Residue replacements in a minibinder against a TIGR03618 family oxidoreductase

The target is a TIGR03618 family F420-dependent PPOX class oxidoreductase from Actinomycetota.

Target sequence: MSRRGIIRMTEAEVESYLTSGRDLQVASINADGTPHLVTMWFALVDGDLCFWTYGRSQKIVNLQRDPRVTVLVADGDVYEQLRGVSVAGTATVIEDRDEVNAIGEAVFEKYWMPITDEAVREGVHAMGAKRLGVRISLDKVVSWDHSKLEGAY

Starting binder sequence: MTELERRLEENFREVRALARGRPPSLSIDELRRRANEFADKFRAEGESAERYLDAVDTMFFIVRLAE

The predicted pose of the binder on its target:
Amino acid sequence: MSRRGIIRMTEAEVESYLTSGRDLQVASINADGTPHLVTMWFALVDGDLCFWTYGRSQKIVNLQRDPRVTVLVADGDVYEQLRGVSVAGTATVIEDRDEVNAIGEAVFEKYWMPITDEAVREGVHAMGAKRLGVRISLDKVVSWDHSKLEGAY
Amino acid sequence: MTELERRLEENFREVRALARGRPPSLSIDELRRRANEFADKFRAEGESAERYLDAVDTMFFIVRLAE
């Protein structure tokens, strides 16, 4: 098995890796063809990679014009600890308020706390009043986990 | 890591602890004061600081719930 095959994550490992609290790098395409790159917090919702963001942001303008997107989650300080997941796909911009709020709840729960109180839920929804959602299917995934090399390099 | 990043990370841990019902090491007033400082710095940076502004807004929300 090649080194690239050895370090590849399984589908379950990819899901587990994306469930943890990490920063998402989001690349979209500007009108002049140059990349727009920003960092977002995100969550998996029904197997899709989702985040919410202000509706007038450059990334929303870009994705509404050209839905092609590439995202990255990666970490590791040294070679044997390097891990990452890169997804190339198309984004769906979500405008339905119930769906946007569901994404916001998932992001809030991932980074902060479970929502068990309706007052907390309403506060989360209020924070998203000017936001839209972005949903990215995990279609083209490239992954790596150098801990699978067991120190061999 | 900058001092701002260190203080932001500390505030994030403290507010998360507060949200989960554990007493923070920093007072509620100090947590709020720091959140205001973060908001002031990040508000002018636009889209590149969006996740930090989101975190600060959430810090204000959680601190308010704990009062």

All structures and binding effects described here are computed predictions, and none has been measured.

Trial 1. The replacement E50->Y, in binder helix 3, underperforms the starting design in silico. The glutamate lies against target M40, T53 and Y54, hydrogen-bonds to T53 and forms a salt bridge with K59. Tyrosine touches only target Y54 and S57. Binder D54 gains contacts with target T53 and R131, but binder E47 loses several, including its hydrogen bond to target H36. The lost polar interactions probably outweigh the gains, and the starting design remains the current lead.

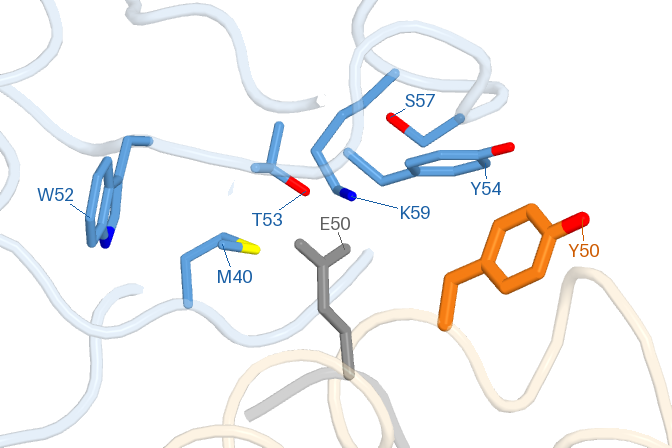
E50->Y, with the old side chain in gray, the new one in orange and target M40, W52, T53, Y54, S57 and K59 in blue. Each close-up shows one of several predicted models, with close polar atoms joined by dashes; the description keeps to bonds found in a majority of the models.

Trial 2. With E47->K, in the binder loop before helix 3, predicted binding is greatly reduced. The glutamate hydrogen-bonds to target H36 and the backbone of Q58 and K59, rests against V38 and pairs with the charge of K59. The lysine variant cannot be placed reliably on the target. Lysine cannot accept hydrogen bonds as a carboxylate does, and it would likely repel target K59.

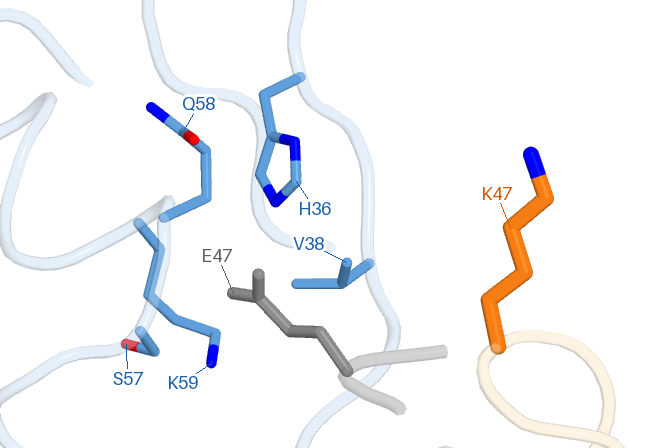
E47->K, laid onto the earlier design's pose, with target H36, V38, S57, Q58 and K59.

Trial 3. F61->Y, in binder helix 3, is computed to be strongly unfavorable. The phenylalanine occupies a nonpolar patch formed by target F108, V120, G123 and M127, whereas the variant yields no dependable bound arrangement. The added hydroxyl may lack either room or a hydrogen-bonding partner in this patch.

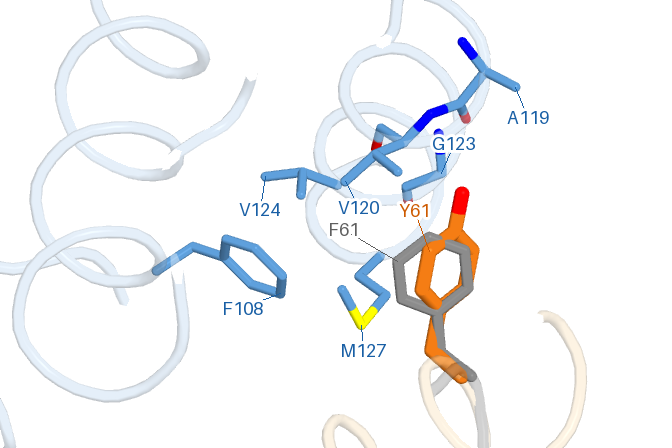
F61->Y, laid onto the earlier design's pose, with target residues including F108, V120, G123 and M127.

Trial 4. The helix 3 replacement M59->R underperforms the current lead in silico by a wide margin. Binder M59 lies against target W112, and with arginine the binder's placement becomes uncertain. Arginine can stack on tryptophan in other settings, but here the cost of partly burying a charge plausibly favors the neutral, flexible methionine.

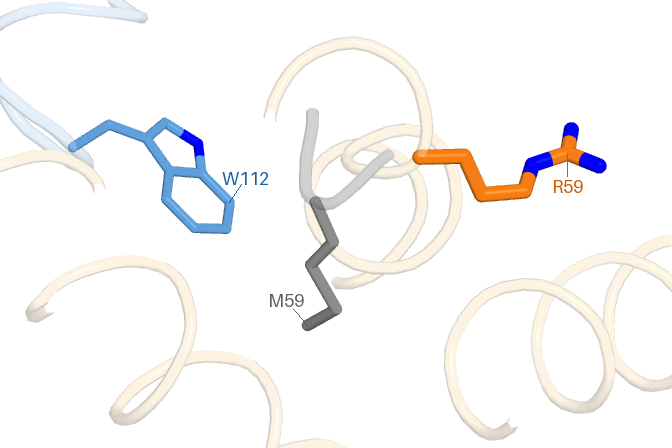
M59->R, laid onto the earlier design's pose, with target W112.

Trial 5. For D54->S, in binder helix 3, predicted binding is improved. A salt bridge to target R131 becomes a hydrogen bond to the same residue. Elsewhere, binder E9 gains a salt bridge with target R22, and binder E47 and A55 reach target S57 and W112, respectively, while binder R51 loses its packing against target D23. The smaller, neutral serine may let the surrounding interface settle more closely. S54 is carried forward in the current lead.

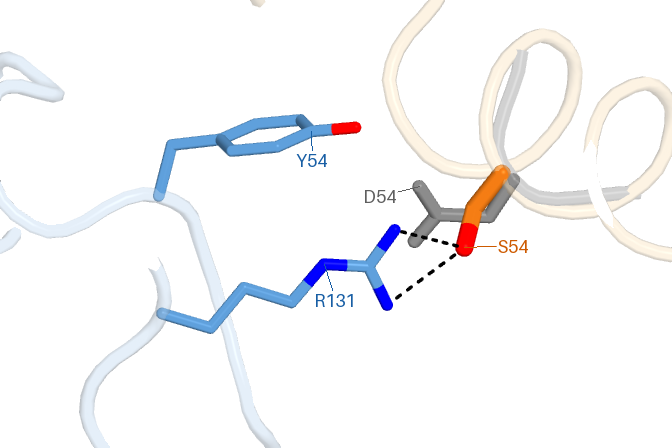
D54->S beside target Y54 and R131.

Trial 6. E50->F, in binder helix 3, is computed to be highly unfavorable. In the current lead, the glutamate hydrogen-bonds to target T53 and the Y54 backbone and forms a salt bridge with K59. No reliable complex emerges with phenylalanine, whose side chain can make none of these bonds. Together with the tyrosine in trial 1, this suggests that aromatic bulk cannot substitute for the carboxylate.

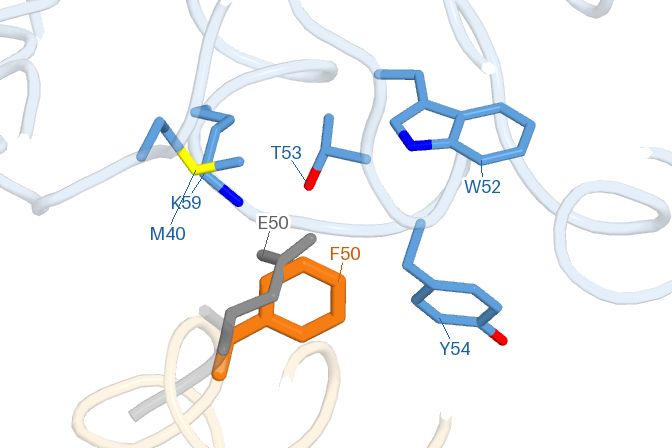
E50->F with target M40, W52, T53, Y54 and K59.

Trial 7. When binder helix 1 carries R16->D, predicted binding is sharply reduced. The arginine rests against target W112 in the current lead, and the variant has no well-defined position on the target. Aspartate probably lacks the reach and surface to cover the indole ring, although the effect of shortening cannot be separated from that of reversing the charge.

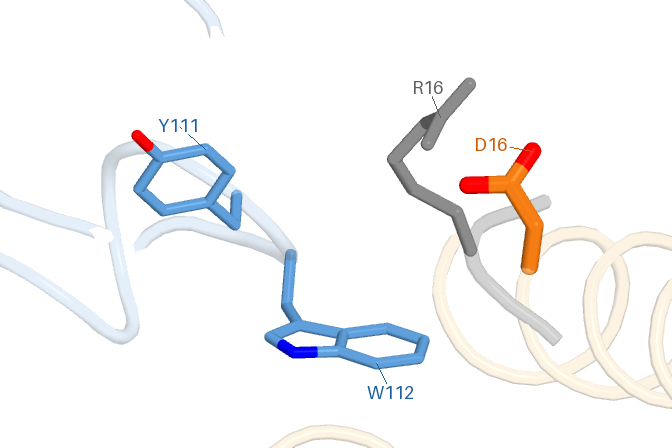
R16->D near target Y111 and W112.

Trial 8. F61->I, in binder helix 3, markedly underperforms in silico. Isoleucine keeps target V120, G123 and M127 and adds V124, but no longer meets F108. Binder D57 and L65 gain contacts on this patch, while binder E9 loses target R22 and binder R20 and A55 lose their links to target W112. Given trial 3, the patch appears to prefer a flat ring with no polar substituent.

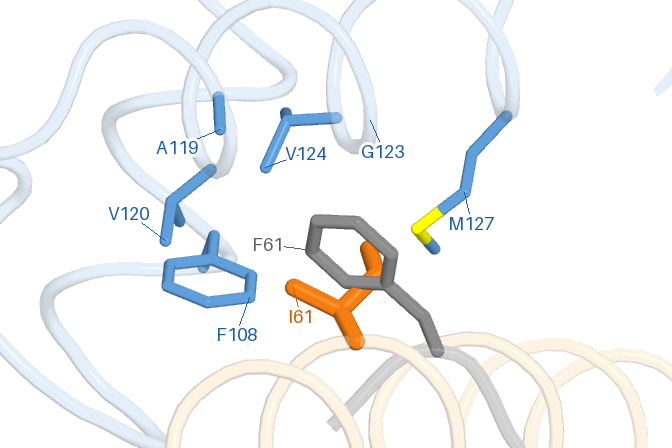
F61->I among target F108, A119, V120, G123, V124 and M127.

Trial 9. The loop replacement E47->D is computed to be unfavorable. Aspartate preserves the hydrogen bond to target H36 and the salt bridge with K59, but gives up the backbone hydrogen bonds to Q58 and K59 and the packing around them. Binder R51 gains some packing, and binder E9 loses its salt bridge. Charge alone seems insufficient, with the extra methylene of glutamate probably needed to reach the target backbone.

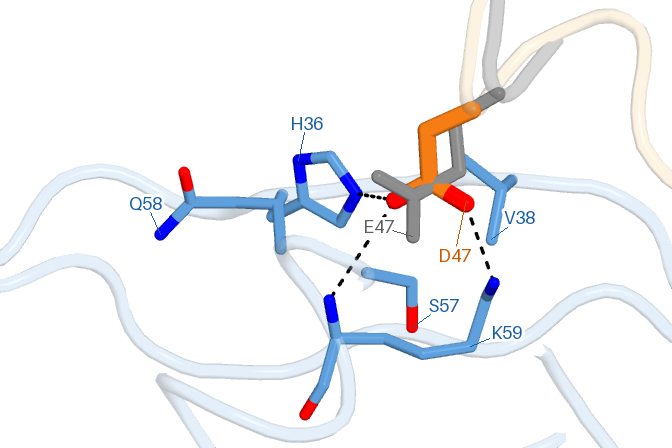
E47->D with target H36, V38, S57, Q58 and K59.

Trial 10. With E47->R at the same binder position, predicted binding is severely reduced. Arginine makes no lasting contact with the target, so the network around target H36, Q58 and K59 is lost. Binder E9, E50 and A55 each shed a contact as well. As with lysine, a positive side chain appears ill suited to a site that offers hydrogen-bond donors and a positive charge.

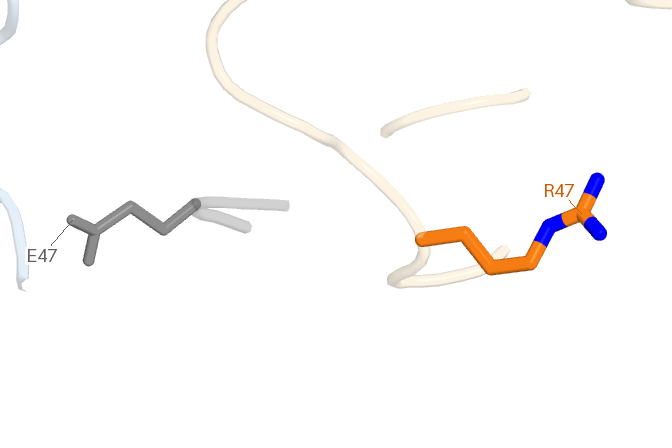
E47->R, with the old binder laid onto the new pose and no target residue close enough to be drawn.

Trial 11. D57->E, in binder helix 3, outperforms the current lead in silico. Aspartate only grazes target Y54 and M127, whereas glutamate lies against M127 and forms a salt bridge with R131. The longer side chain presumably brings the same charge within reach of target R131, which lost its acidic partner at binder position 54 in trial 5. E57 joins S54 in the current lead.

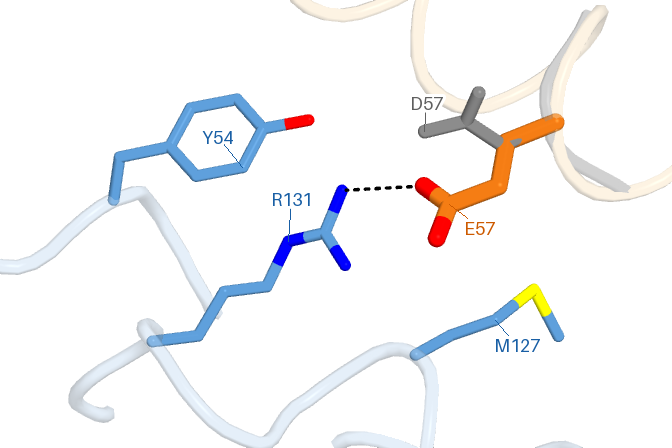
D57->E with target Y54, M127 and R131.

Trial 12. R43->A, in binder helix 2, leaves predicted binding essentially unchanged. Neither side chain holds a contact with the target, which likely explains why removing a long, charged residue matters so little. The replacement is not carried forward.

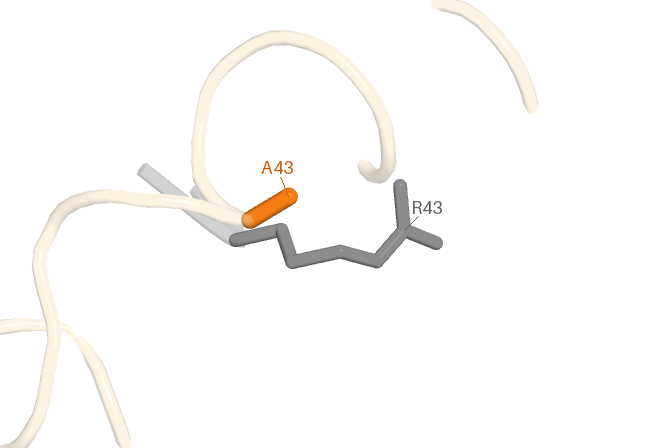
R43->A, with no target residue near enough to be shown.

Trial 13. The helix 1 replacement V15->N is computed to be strongly unfavorable. Valine sits against target W112, which asparagine scarcely reaches. Binder A55 also loses that tryptophan, binder E9 loses its salt bridge, and binder E57 exchanges packing against target M127 for a hydrogen bond to target Y54. A polar amide is probably a poor fit in the largely nonpolar cluster around the indole.

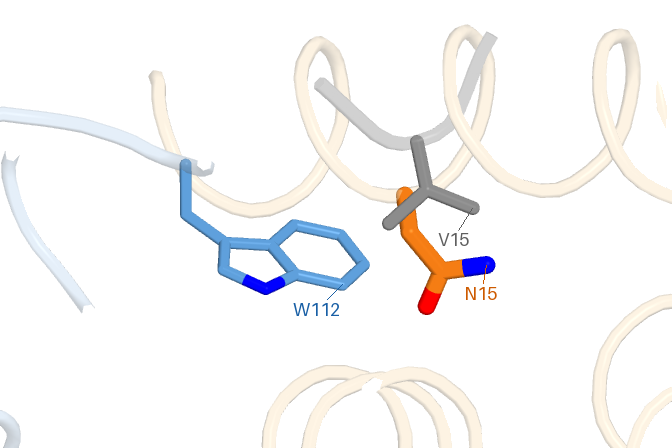
V15->N beside target W112.

Trial 14. L8->F, in binder helix 1, outperforms the current lead in silico by a wide margin. Leucine has no persistent target contact, and phenylalanine only brushes target R22, so the contacts do not explain a gain of this size. The ring might improve packing within the binder or at the interface rim, but this is conjecture. The current lead now carries F8, S54 and E57.

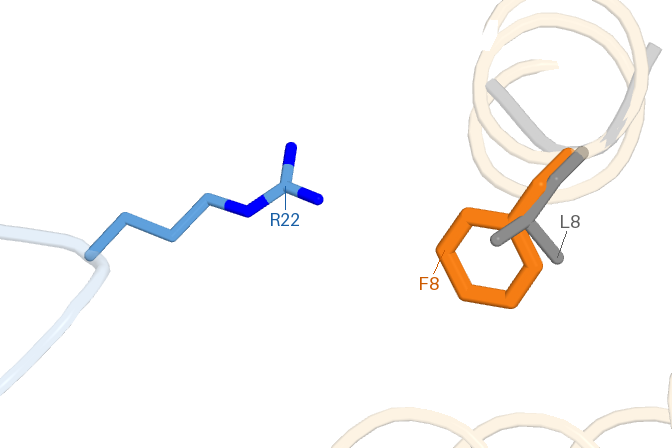
L8->F near target R22.

Trial 15. R51->M, in binder helix 3, is computed to be about neutral. Methionine gives up the salt bridge with target D23, keeps the packing against T39 and W41, and adds M40. Binder E47 and A55 lose some packing. The new nonpolar contact may offset these losses, or the salt bridge may contribute little. The current lead keeps R51.

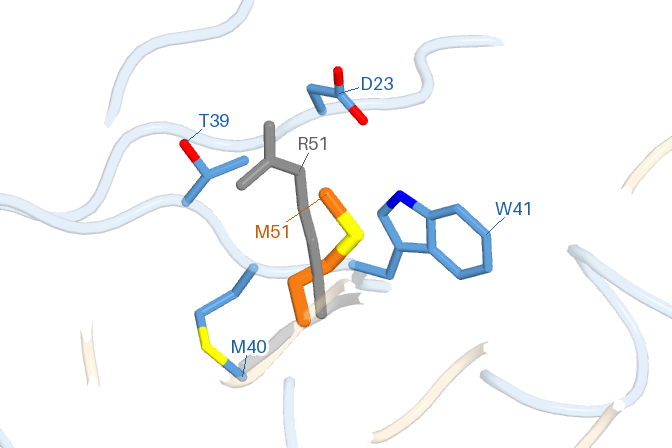
R51->M with target D23, T39, M40 and W41.

Trial 16. With P24->V, in the binder loop after helix 1, predicted binding is effectively unchanged. Neither proline nor valine engages the target in a sustained way, and the loop apparently tolerates losing the rigidity of proline. P24 is retained.

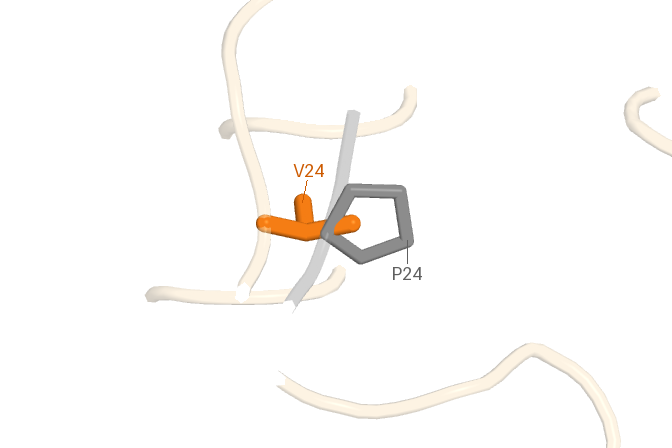
P24->V, with no target residue within drawing range.

Trial 17. K41->Q, in binder helix 2, performs on a par with the current lead in silico. The position has no stable target contact before or after the replacement. As in trial 12, a positive charge on this helix seems to matter little to the interface, and the current lead stays as it is.

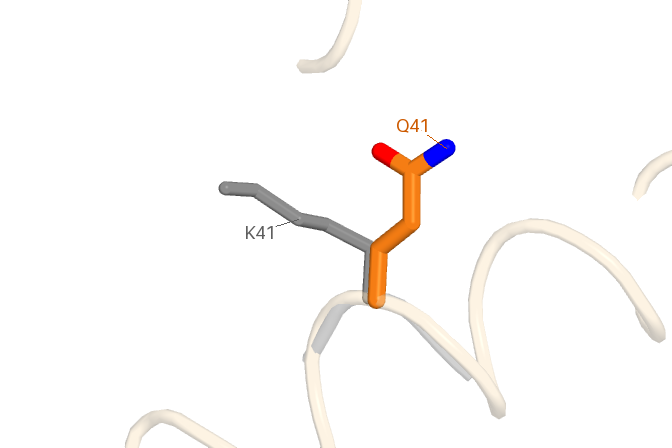
K41->Q, with no target residue close enough to appear.

Trial 18. For T58->S, in binder helix 3, predicted binding is about unchanged. Threonine lies against target F108 and W112. Serine loses the former but stays against the latter and hydrogen-bonds to it, while binder A55 loses its contact with the same tryptophan. The hydrogen bond may compensate for the missing methyl group. The current lead retains T58.

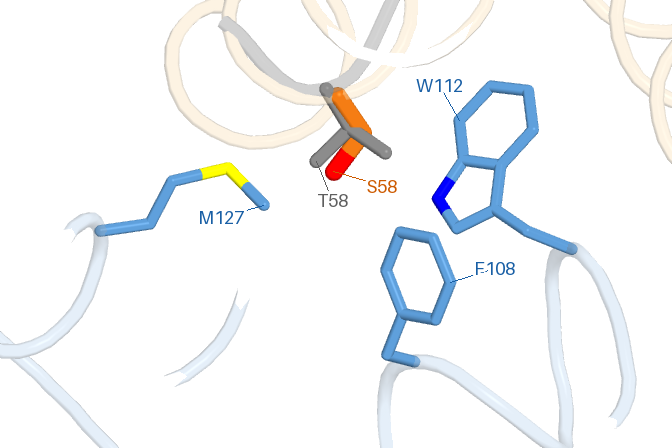
T58->S with target F108, W112 and M127.

Trial 19. E57->Y, in binder helix 3, greatly underperforms in silico. The packing against target M127 and the salt bridge with R131 disappear, and tyrosine finds no consistent partner. The binder shifts on the target, with binder E9 and F12 losing target R22 and binder E47 losing target V38. Alongside trial 11, this suggests that the position needs both negative charge and reach, and that a bulky ring is hard to accommodate.

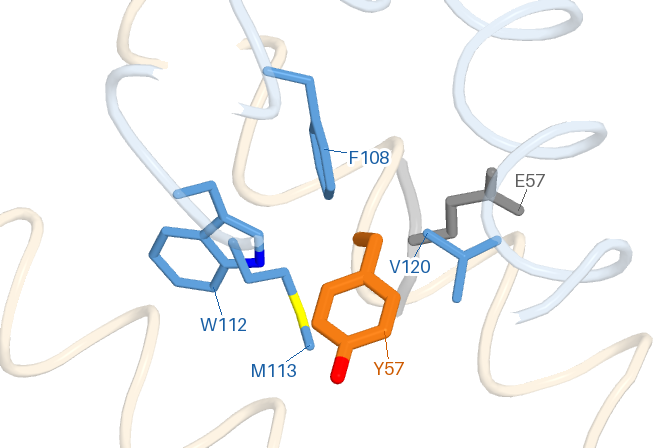
E57->Y, with the old binder laid onto the new pose and target F108, W112, M113 and V120 drawn.

The best design overall combines L8->F, D54->S and D57->E. It far outperforms the starting design in silico, and its interface is predicted with confidence.

Final binder sequence: MTELERRFEENFREVRALARGRPPSLSIDELRRRANEFADKFRAEGESAERYLSAVETMFFIVRLAE

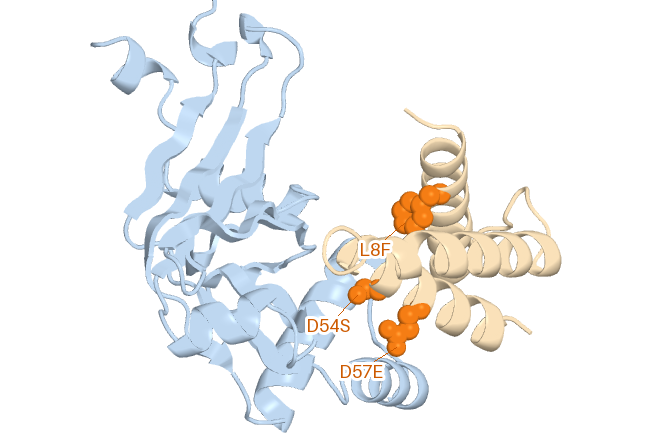
The whole final complex, with the target in pale blue, the binder in pale orange and the side chains that differ from the start as orange spheres.

The predictions favor a binder that meets the target's polar region with well-placed glutamates. Binder E47 reaches target H36 and the backbone of Q58 and K59, binder E50 bonds to target T53 and the Y54 backbone, and both pair with target K59. Positive or shorter side chains at binder position 47, and aromatic ones at 50, are computed to be unfavorable. Around target R131, the preferred arrangement is a small hydrogen-bonding serine at binder position 54 and glutamate, rather than aspartate or tyrosine, at 57.

On the nonpolar side, the predictions favor enclosing target W112, which binder F12, V15, R16, A55, T58, M59 and I62 surround while binder R20 bonds to its backbone. Binder positions 15 and 59 appear to need nonpolar side chains and position 16 a long one, so asparagine at 15, arginine at 59 and aspartate at 16 are best avoided. Binder position 61 favors phenylalanine over tyrosine or isoleucine against target F108, V120, G123 and M127. Phenylalanine at binder position 8 is also strongly favored, for reasons the contacts leave open. Methionine at 51, serine at 58 and the replacements tried at the noncontacting binder positions 24, 41 and 43 are tolerated without a predicted gain.